# Fitting a minibinder to a DUF7848 helix

Let's begin with an arginine. It projects from a helix of our target, a DUF7848 domain-containing protein, and our 92-residue starting binder meets it with a cluster of acidic side chains.

Here is the target: MHEVYGVRRFAVVLDTEPDAEPATVVMECAVCGESGTQVEVAVAGSEVERALARRRAAEWVKRHRDRNREHFTYRLVETSPCRLVPGDWR

And the starting binder: NRLQILIEQILAFAKKIVGPKEVEDYRPVLEKEAALAPKSDEGLETFLDLLDVIVEQLKAAATSPEQKKAAKEAAGIADKMKAVARELNANN

Predicted structure:
Amino acid sequence: MHEVYGVRRFAVVLDTEPDAEPATVVMECAVCGESGTQVEVAVAGSEVERALARRRAAEWVKRHRDRNREHFTYRLVETSPCRLVPGDWR
Amino acid sequence: NRLQILIEQILAFAKKIVGPKEVEDYRPVLEKEAALAPKSDEGLETFLDLLDVIVEQLKAAATSPEQKKAAKEAAGIADKMKAVARELNANN
Repeated sequence: MHEVYGVRRFAVVLDTEPDAEPATVVMECAVCGESGTQVEVAVAGSEVERALARRRAAEWVKRHRDRNREHFTYRLVETSPCRLVPGDWR
Repeated sequence: NRLQILIEQILAFAKKIVGPKEVEDYRPVLEKEAALAPKSDEGLETFLDLLDVIVEQLKAAATSPEQKKAAKEAAGIADKMKAVARELNANN
């Protein structure tokens, strides 16, 4: 058995608590910095829901380009809520 | 109902490509969005987009000839689901 003095390992995990922040997707124009509508991912950790959110967020890009014909570059910005949890001893 | 039958069919083909756990992640989203598709134009467009996402994921995951055949079959079922959803939306 290995003793550890006051040190505990922690892991960063997806936050699935009922009060966790939602995962989100938003597009930003890389030319002018304007951001589109932020879309919440309905089920955190679902890859299919995140993909759907990306398609919805991309709708703003089409409208932004229609208003700004020279703005061709964008950023896809995604967030996932995380928290620290106690891990196993090593 | 017709969409629920098609949901079971597309999930059966998906199971040949991805694991049962991934398939069961698709099910609740499909059922929710299928129920909303007849109720509004936004609900319909969301369901059509969801079907495209699932088919794209299945095609990307399919590596063997058998899996590629299953992805093509799933795409055919998705087309039928789109047609049914549009019909239900137009009548509502």

That arginine is the target's Arg55. Every structure and outcome we discuss is a model's prediction, not an experimental measurement. Each trial mutates the best binder so far, which we call the parent sequence, and only improvements carry forward.

## Trial 1

We mutate glutamate 56 to aspartate; the glutamate forms a salt bridge with target Arg55. The variant shows essentially unchanged predicted binding. The shorter acid loses the bridge, which suggests that it contributes little.

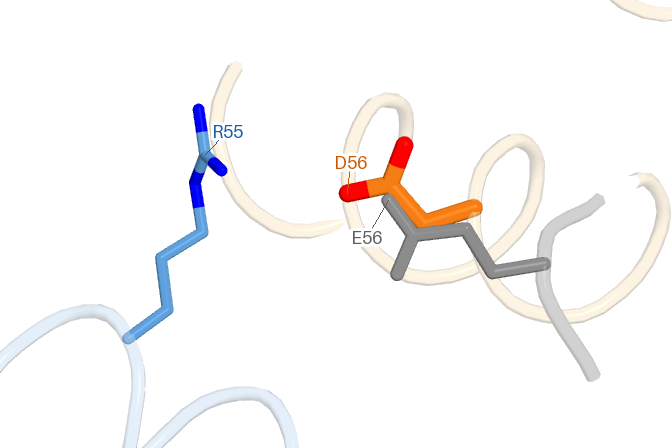
Glutamate 56 to aspartate beside target Arg55, with the old side chain gray, the new one orange and the target's residue blue. In every panel, a dashed line is a polar contact in that particular model; the text follows the consensus of the predictions, so the two can differ.

## Trial 2

Next come glutamate 33 to histidine and glutamate 45 to histidine; neither glutamate steadily touches the target. The modelled association seems to improve, and this becomes the parent sequence.

His33 hydrogen-bonds to target Glu49, while His45 grazes target Arg56. Binder Asp25 and Ile54 settle against target Val48, though binder Val53 leaves target Arg55. Removing acids near target glutamates may ease repulsion, but this trial cannot apportion the credit.

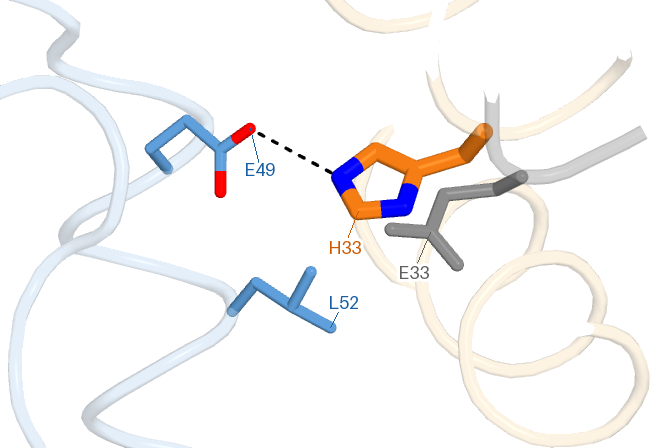
Glutamate 33 to histidine, with target Glu49 and Leu52.

## Trial 3

We pair tyrosine 26 to phenylalanine with aspartate 52 to asparagine. The tyrosine rests on target Val48, and the aspartate bridges to target Arg55. We'd expect weaker binding than the parent's.

Phe26 keeps its contact, but Asn52 only brushes the arginine, and binder Asp25 loses its hydrogen bonds to target Ser46 and the Glu47 backbone. Either mutation could be responsible.

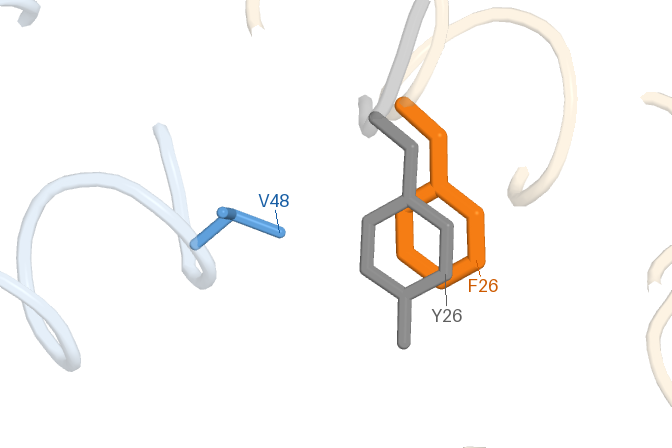
Tyrosine 26 to phenylalanine, with target Val48.

## Trial 4

Now take aspartate 49 to leucine. The aspartate forms salt bridges with target Arg55 and Arg56. In the model, this variant plausibly binds better, and it becomes the parent sequence.

Leu49 lies against both arginines, binder His33 reaches target Leu52, and binder His45 hydrogen-bonds to target Glu59. Remember that arginine has a hydrocarbon stem beneath its charged tip. Covering those stems may be worth more than salt bridges that compete with water.

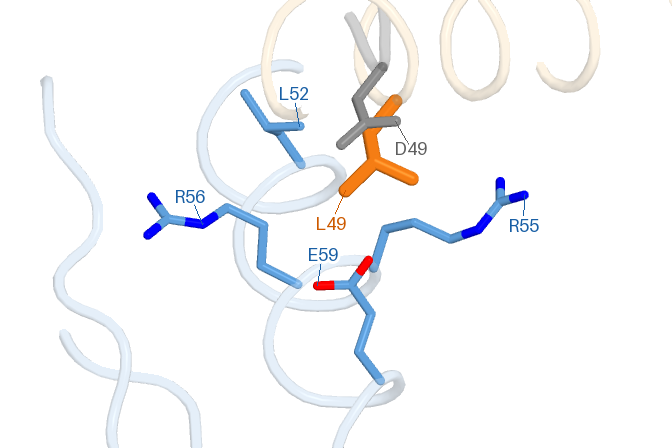
Aspartate 49 to leucine, with target Leu52, Arg55, Arg56 and Glu59.

## Trial 5

We change glutamine 57 to isoleucine, where the glutamine skims target Val48 and Ala51. On this prediction, binding would be weaker. Ile57 skims only the valine, and binder Asp25 loses its bonds to target Ser46 and Glu47, perhaps because the binder shifts.

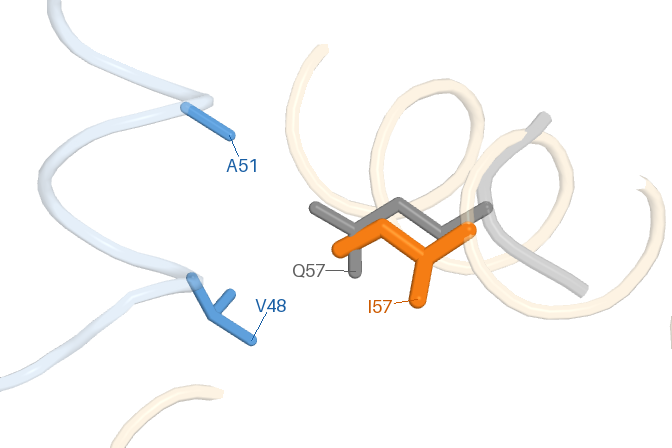
Glutamine 57 to isoleucine, with target Val48 and Ala51.

## Trial 6

Consider leucine 49 to valine, at the position covering target Arg55 and Arg56. The variant shows about the same predicted binding, so leucine stays. Valine touches both arginines and target Leu52, so a smaller aliphatic group apparently serves too.

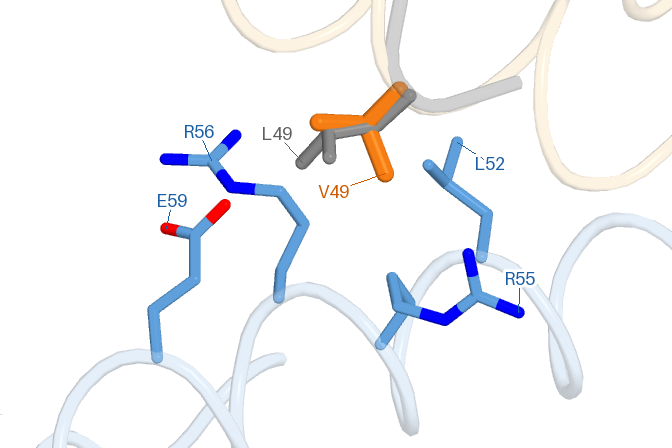
Leucine 49 to valine, with target Leu52, Arg55, Arg56 and Glu59.

## Trial 7

We mutate aspartate 52 to proline; by now the aspartate only grazes target Arg55. The modelled association seems to deteriorate. Proline grazes it too, so contacts offer no explanation. Lacking a backbone amide hydrogen, proline probably disturbs the binder's third helix.

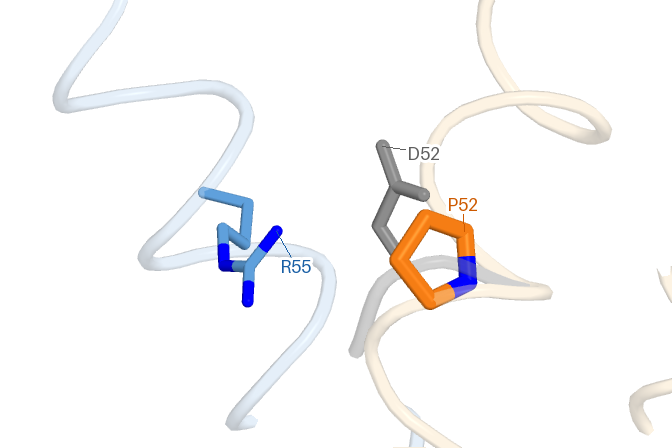
Aspartate 52 to proline, with target Arg55.

## Trial 8

Over on the binder's first helix, we try glutamine 9 to glutamate. The glutamine has no steady target contact. We'd expect binding on par with the parent's. Glutamate makes none either, and presumably sits too far away to matter.

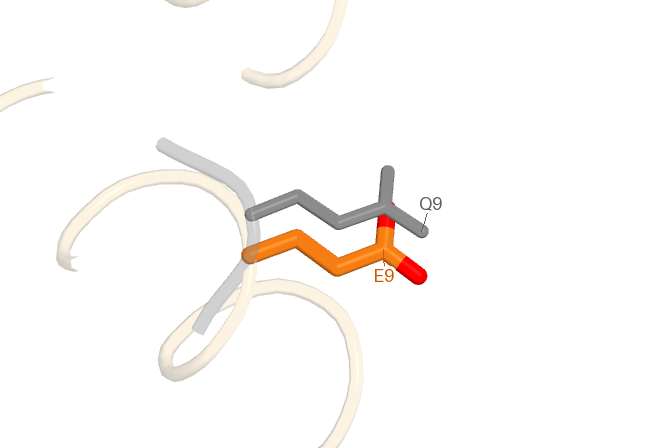
Glutamine 9 to glutamate, with no target residue close enough to draw.

## Trial 9

We revisit glutamate 56 to aspartate in the current parent sequence, where the glutamate still pairs with target Arg55. The modelled variant plausibly binds about the same. This time aspartate keeps the bridge, so the outcome seems indifferent to whether it forms.

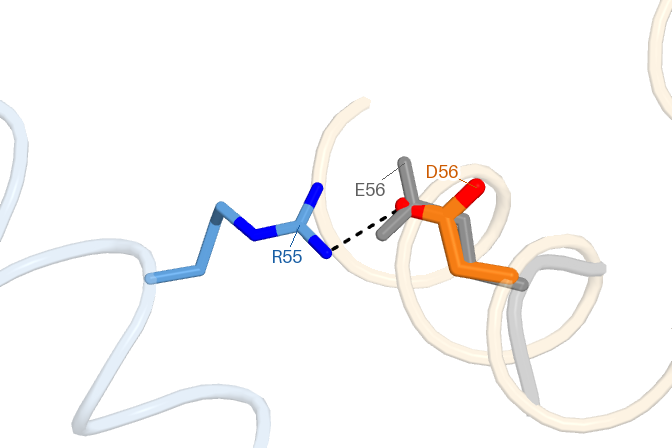
Glutamate 56 to aspartate, with target Arg55.

## Trial 10

We combine valine 29 to leucine with glutamate 42 to asparagine. The valine sits against target Val48 and Glu49, and the glutamate bridges to target Arg56. On this prediction, binding would be far weaker.

Leu29 keeps the same neighbours, Asn42 trades the bridge for a hydrogen bond, and binder Asp25 releases target Ser46 and Glu47. Crowding, lost charge or both could be at work.

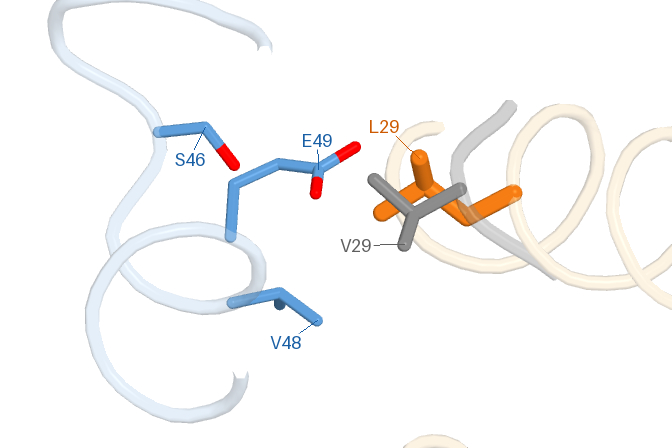
Valine 29 to leucine, with target Ser46, Val48 and Glu49.

## Trial 11

Now we take histidine 45 to glutamate. The histidine leans on target Glu59 and hydrogen-bonds to it. The variant shows poorer predicted binding. Glu45 finds no steady partner, probably because the acids repel. That supports a contribution from His45 itself.

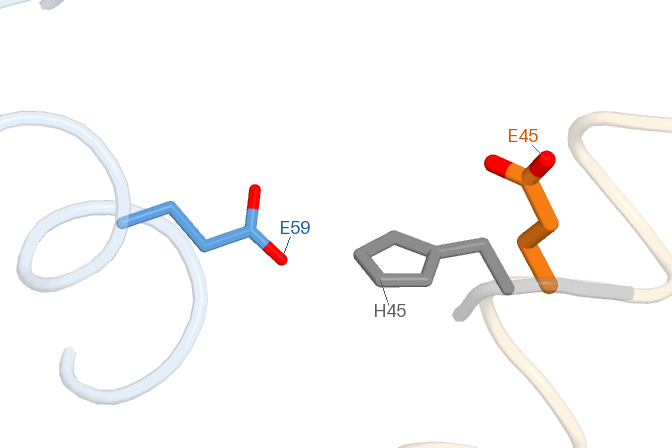
Histidine 45 to glutamate, with target Glu59.

## Trial 12

We lengthen aspartate 52 to glutamate, where the aspartate just reaches target Arg55. The modelled association seems to hold, and aspartate stays. Glutamate does form a salt bridge, but the cost of restraining a flexible side chain may offset it.

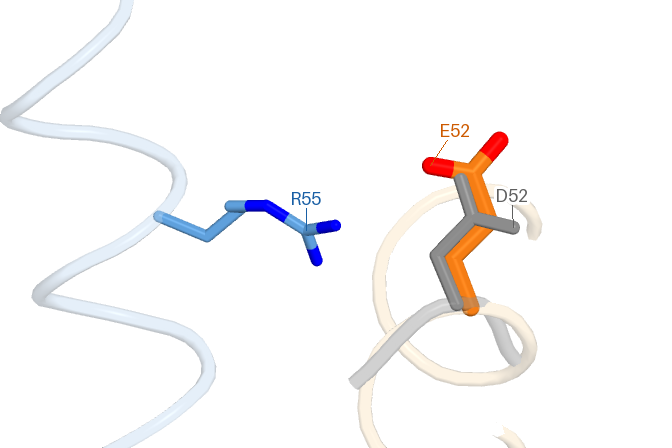
Aspartate 52 to glutamate, with target Arg55.

## Trial 13

Next is valine 29 to alanine, at the position touching target Val48 and Glu49. We'd expect stronger binding than the parent's, so this becomes the parent sequence.

Ala29 touches only the glutamate, and binder Lys32 loses its salt bridge to that same residue. Those losses don't explain the gain, but a small side chain may let the helices sit together more comfortably.

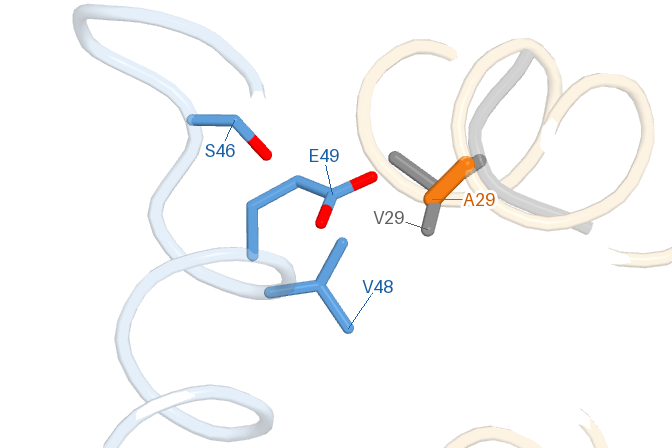
Valine 29 to alanine, with target Ser46, Val48 and Glu49.

## Trial 14

We change aspartate 25 to phenylalanine. The aspartate hydrogen-bonds to target Ser46 and to the backbone of target Glu47 and Val48. In the model, this variant plausibly binds worse.

The ring rests on target Gly45 and Ser46 without those bonds. Aspartate likely caps the start of the target helix, where backbone amides need acceptors that phenylalanine cannot supply.

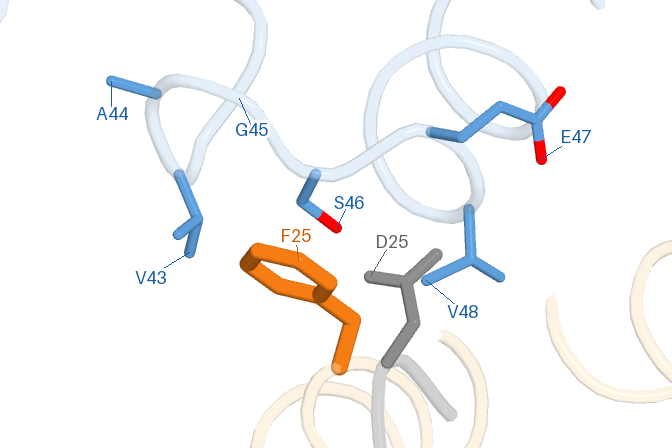
Aspartate 25 to phenylalanine, with target Gly45, Ser46, Glu47 and Val48.

## Trial 15

We pair leucine 49 to phenylalanine with leucine 50 to arginine. Leu49 covers target Arg55 and Arg56, while Leu50 meets target Leu52. On this prediction, binding would be much weaker.

No reliable arrangement of the complex emerges, so we have no contacts to read. An oversized ring or a buried charge might be responsible.

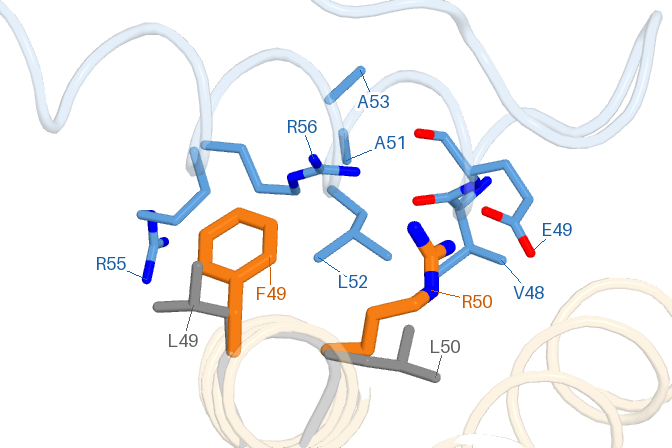
Leucine 49 to phenylalanine and leucine 50 to arginine, overlaid on the parent's pose near target Leu52, Arg55 and Arg56.

## Trial 16

Consider histidine 33 to tyrosine. The histidine hydrogen-bonds to target Glu49 and lies against target Leu52. The variant shows similar predicted binding, so histidine stays.

Tyrosine does both jobs, suggesting that either polar ring fits. Target Glu49 also regains binder Lys32 while losing binder Ala29.

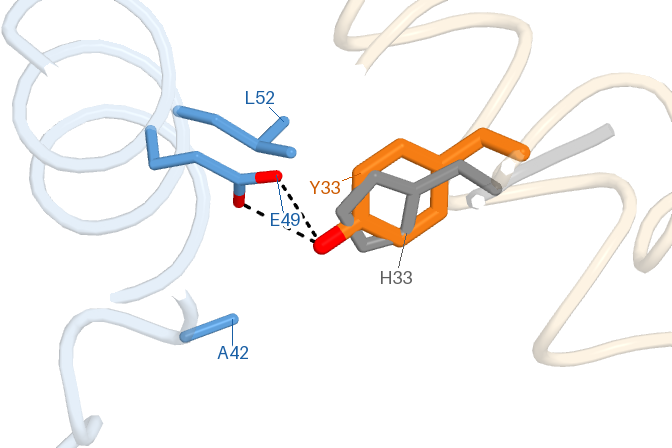
Histidine 33 to tyrosine, with target Ala42, Glu49 and Leu52.

## Trial 17

We try lysine 32 to tyrosine, where the lysine brushes target Ala42, Val43 and Glu49. The modelled association seems to hold steady. Tyrosine brushes only Ala42, so this position looks peripheral.

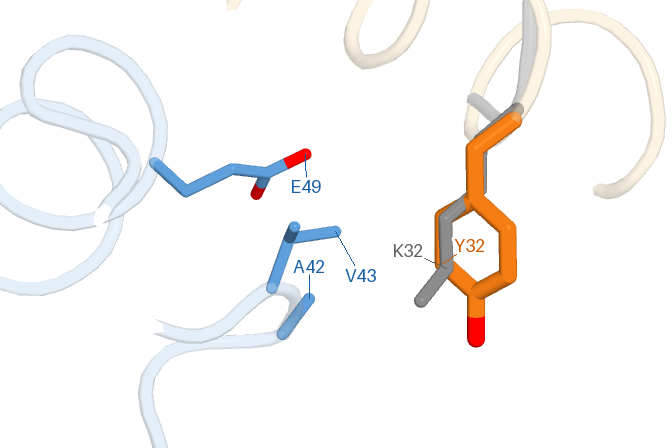
Lysine 32 to tyrosine, with target Ala42, Val43 and Glu49.

## Trial 18

We mutate alanine 29 to arginine; the alanine rests on target Glu49. We'd expect far weaker binding than the parent's.

Arg29 bridges to that glutamate and touches target Val48. However, binder Leu49 replaces Leu50 against target Leu52, and binder Val53 loses target Arg55. Bulk probably displaces the binder, which fits what we see with alanine and leucine here.

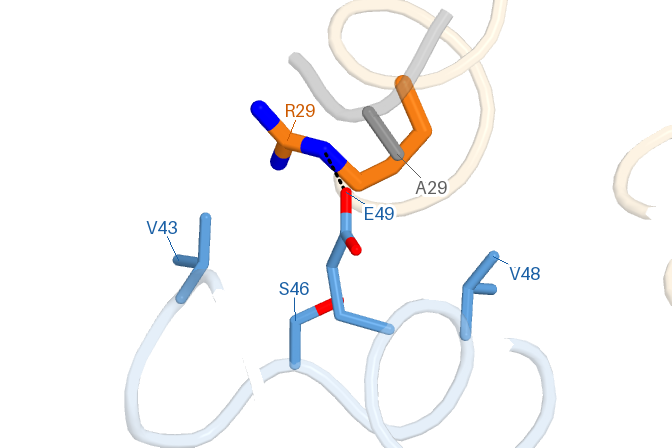
Alanine 29 to arginine, with target Val43, Ser46, Val48 and Glu49.

## What this target wants

Our best design comes from trial 13. It carries valine 29 to alanine, glutamate 33 to histidine, glutamate 45 to histidine and aspartate 49 to leucine. It is predicted to bind far better than the start, with a confidently modelled interface.

Here is its sequence: NRLQILIEQILAFAKKIVGPKEVEDYRPALEKHAALAPKSDEGLHTFLLLLDVIVEQLKAAATSPEQKKAAKEAAGIADKMKAVARELNANN

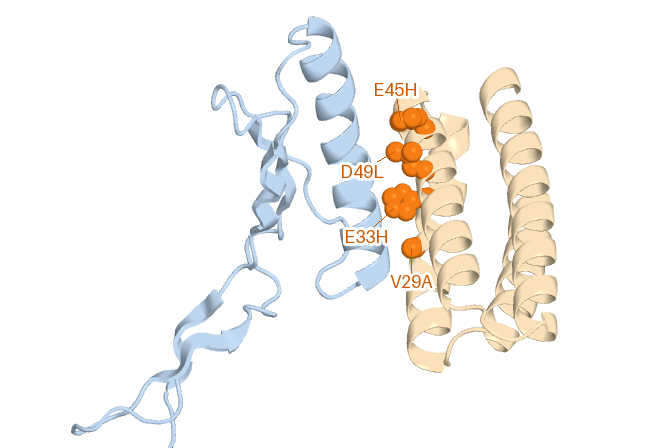
The final complex, with the target pale blue, the binder pale orange and side chains that differ from the start as orange spheres.

On the binder's second helix, the predictions favor a hydrogen-bond acceptor like Asp25 at the start of the target helix, a very small residue at 29, and a polar ring at 33 for target Glu49 and Leu52. Binder Tyr26 covers target Val48.

On the third helix, they favor leucine or valine at 49 against the target's arginines, and histidine at 45 facing target Glu59. Binder Thr46, Leu50 and Val53 complete the packing, and binder Glu42 pairs with target Arg56, though none of these is tested alone. Either acid serves at binder positions 52 and 56.

The predictions argue against bulk at 29, phenylalanine at 25, glutamate at 45, proline at 52, isoleucine at 57, and phenylalanine at 49 combined with arginine at 50. Charged as this site is, they favor a comfortable fit over additional salt bridges.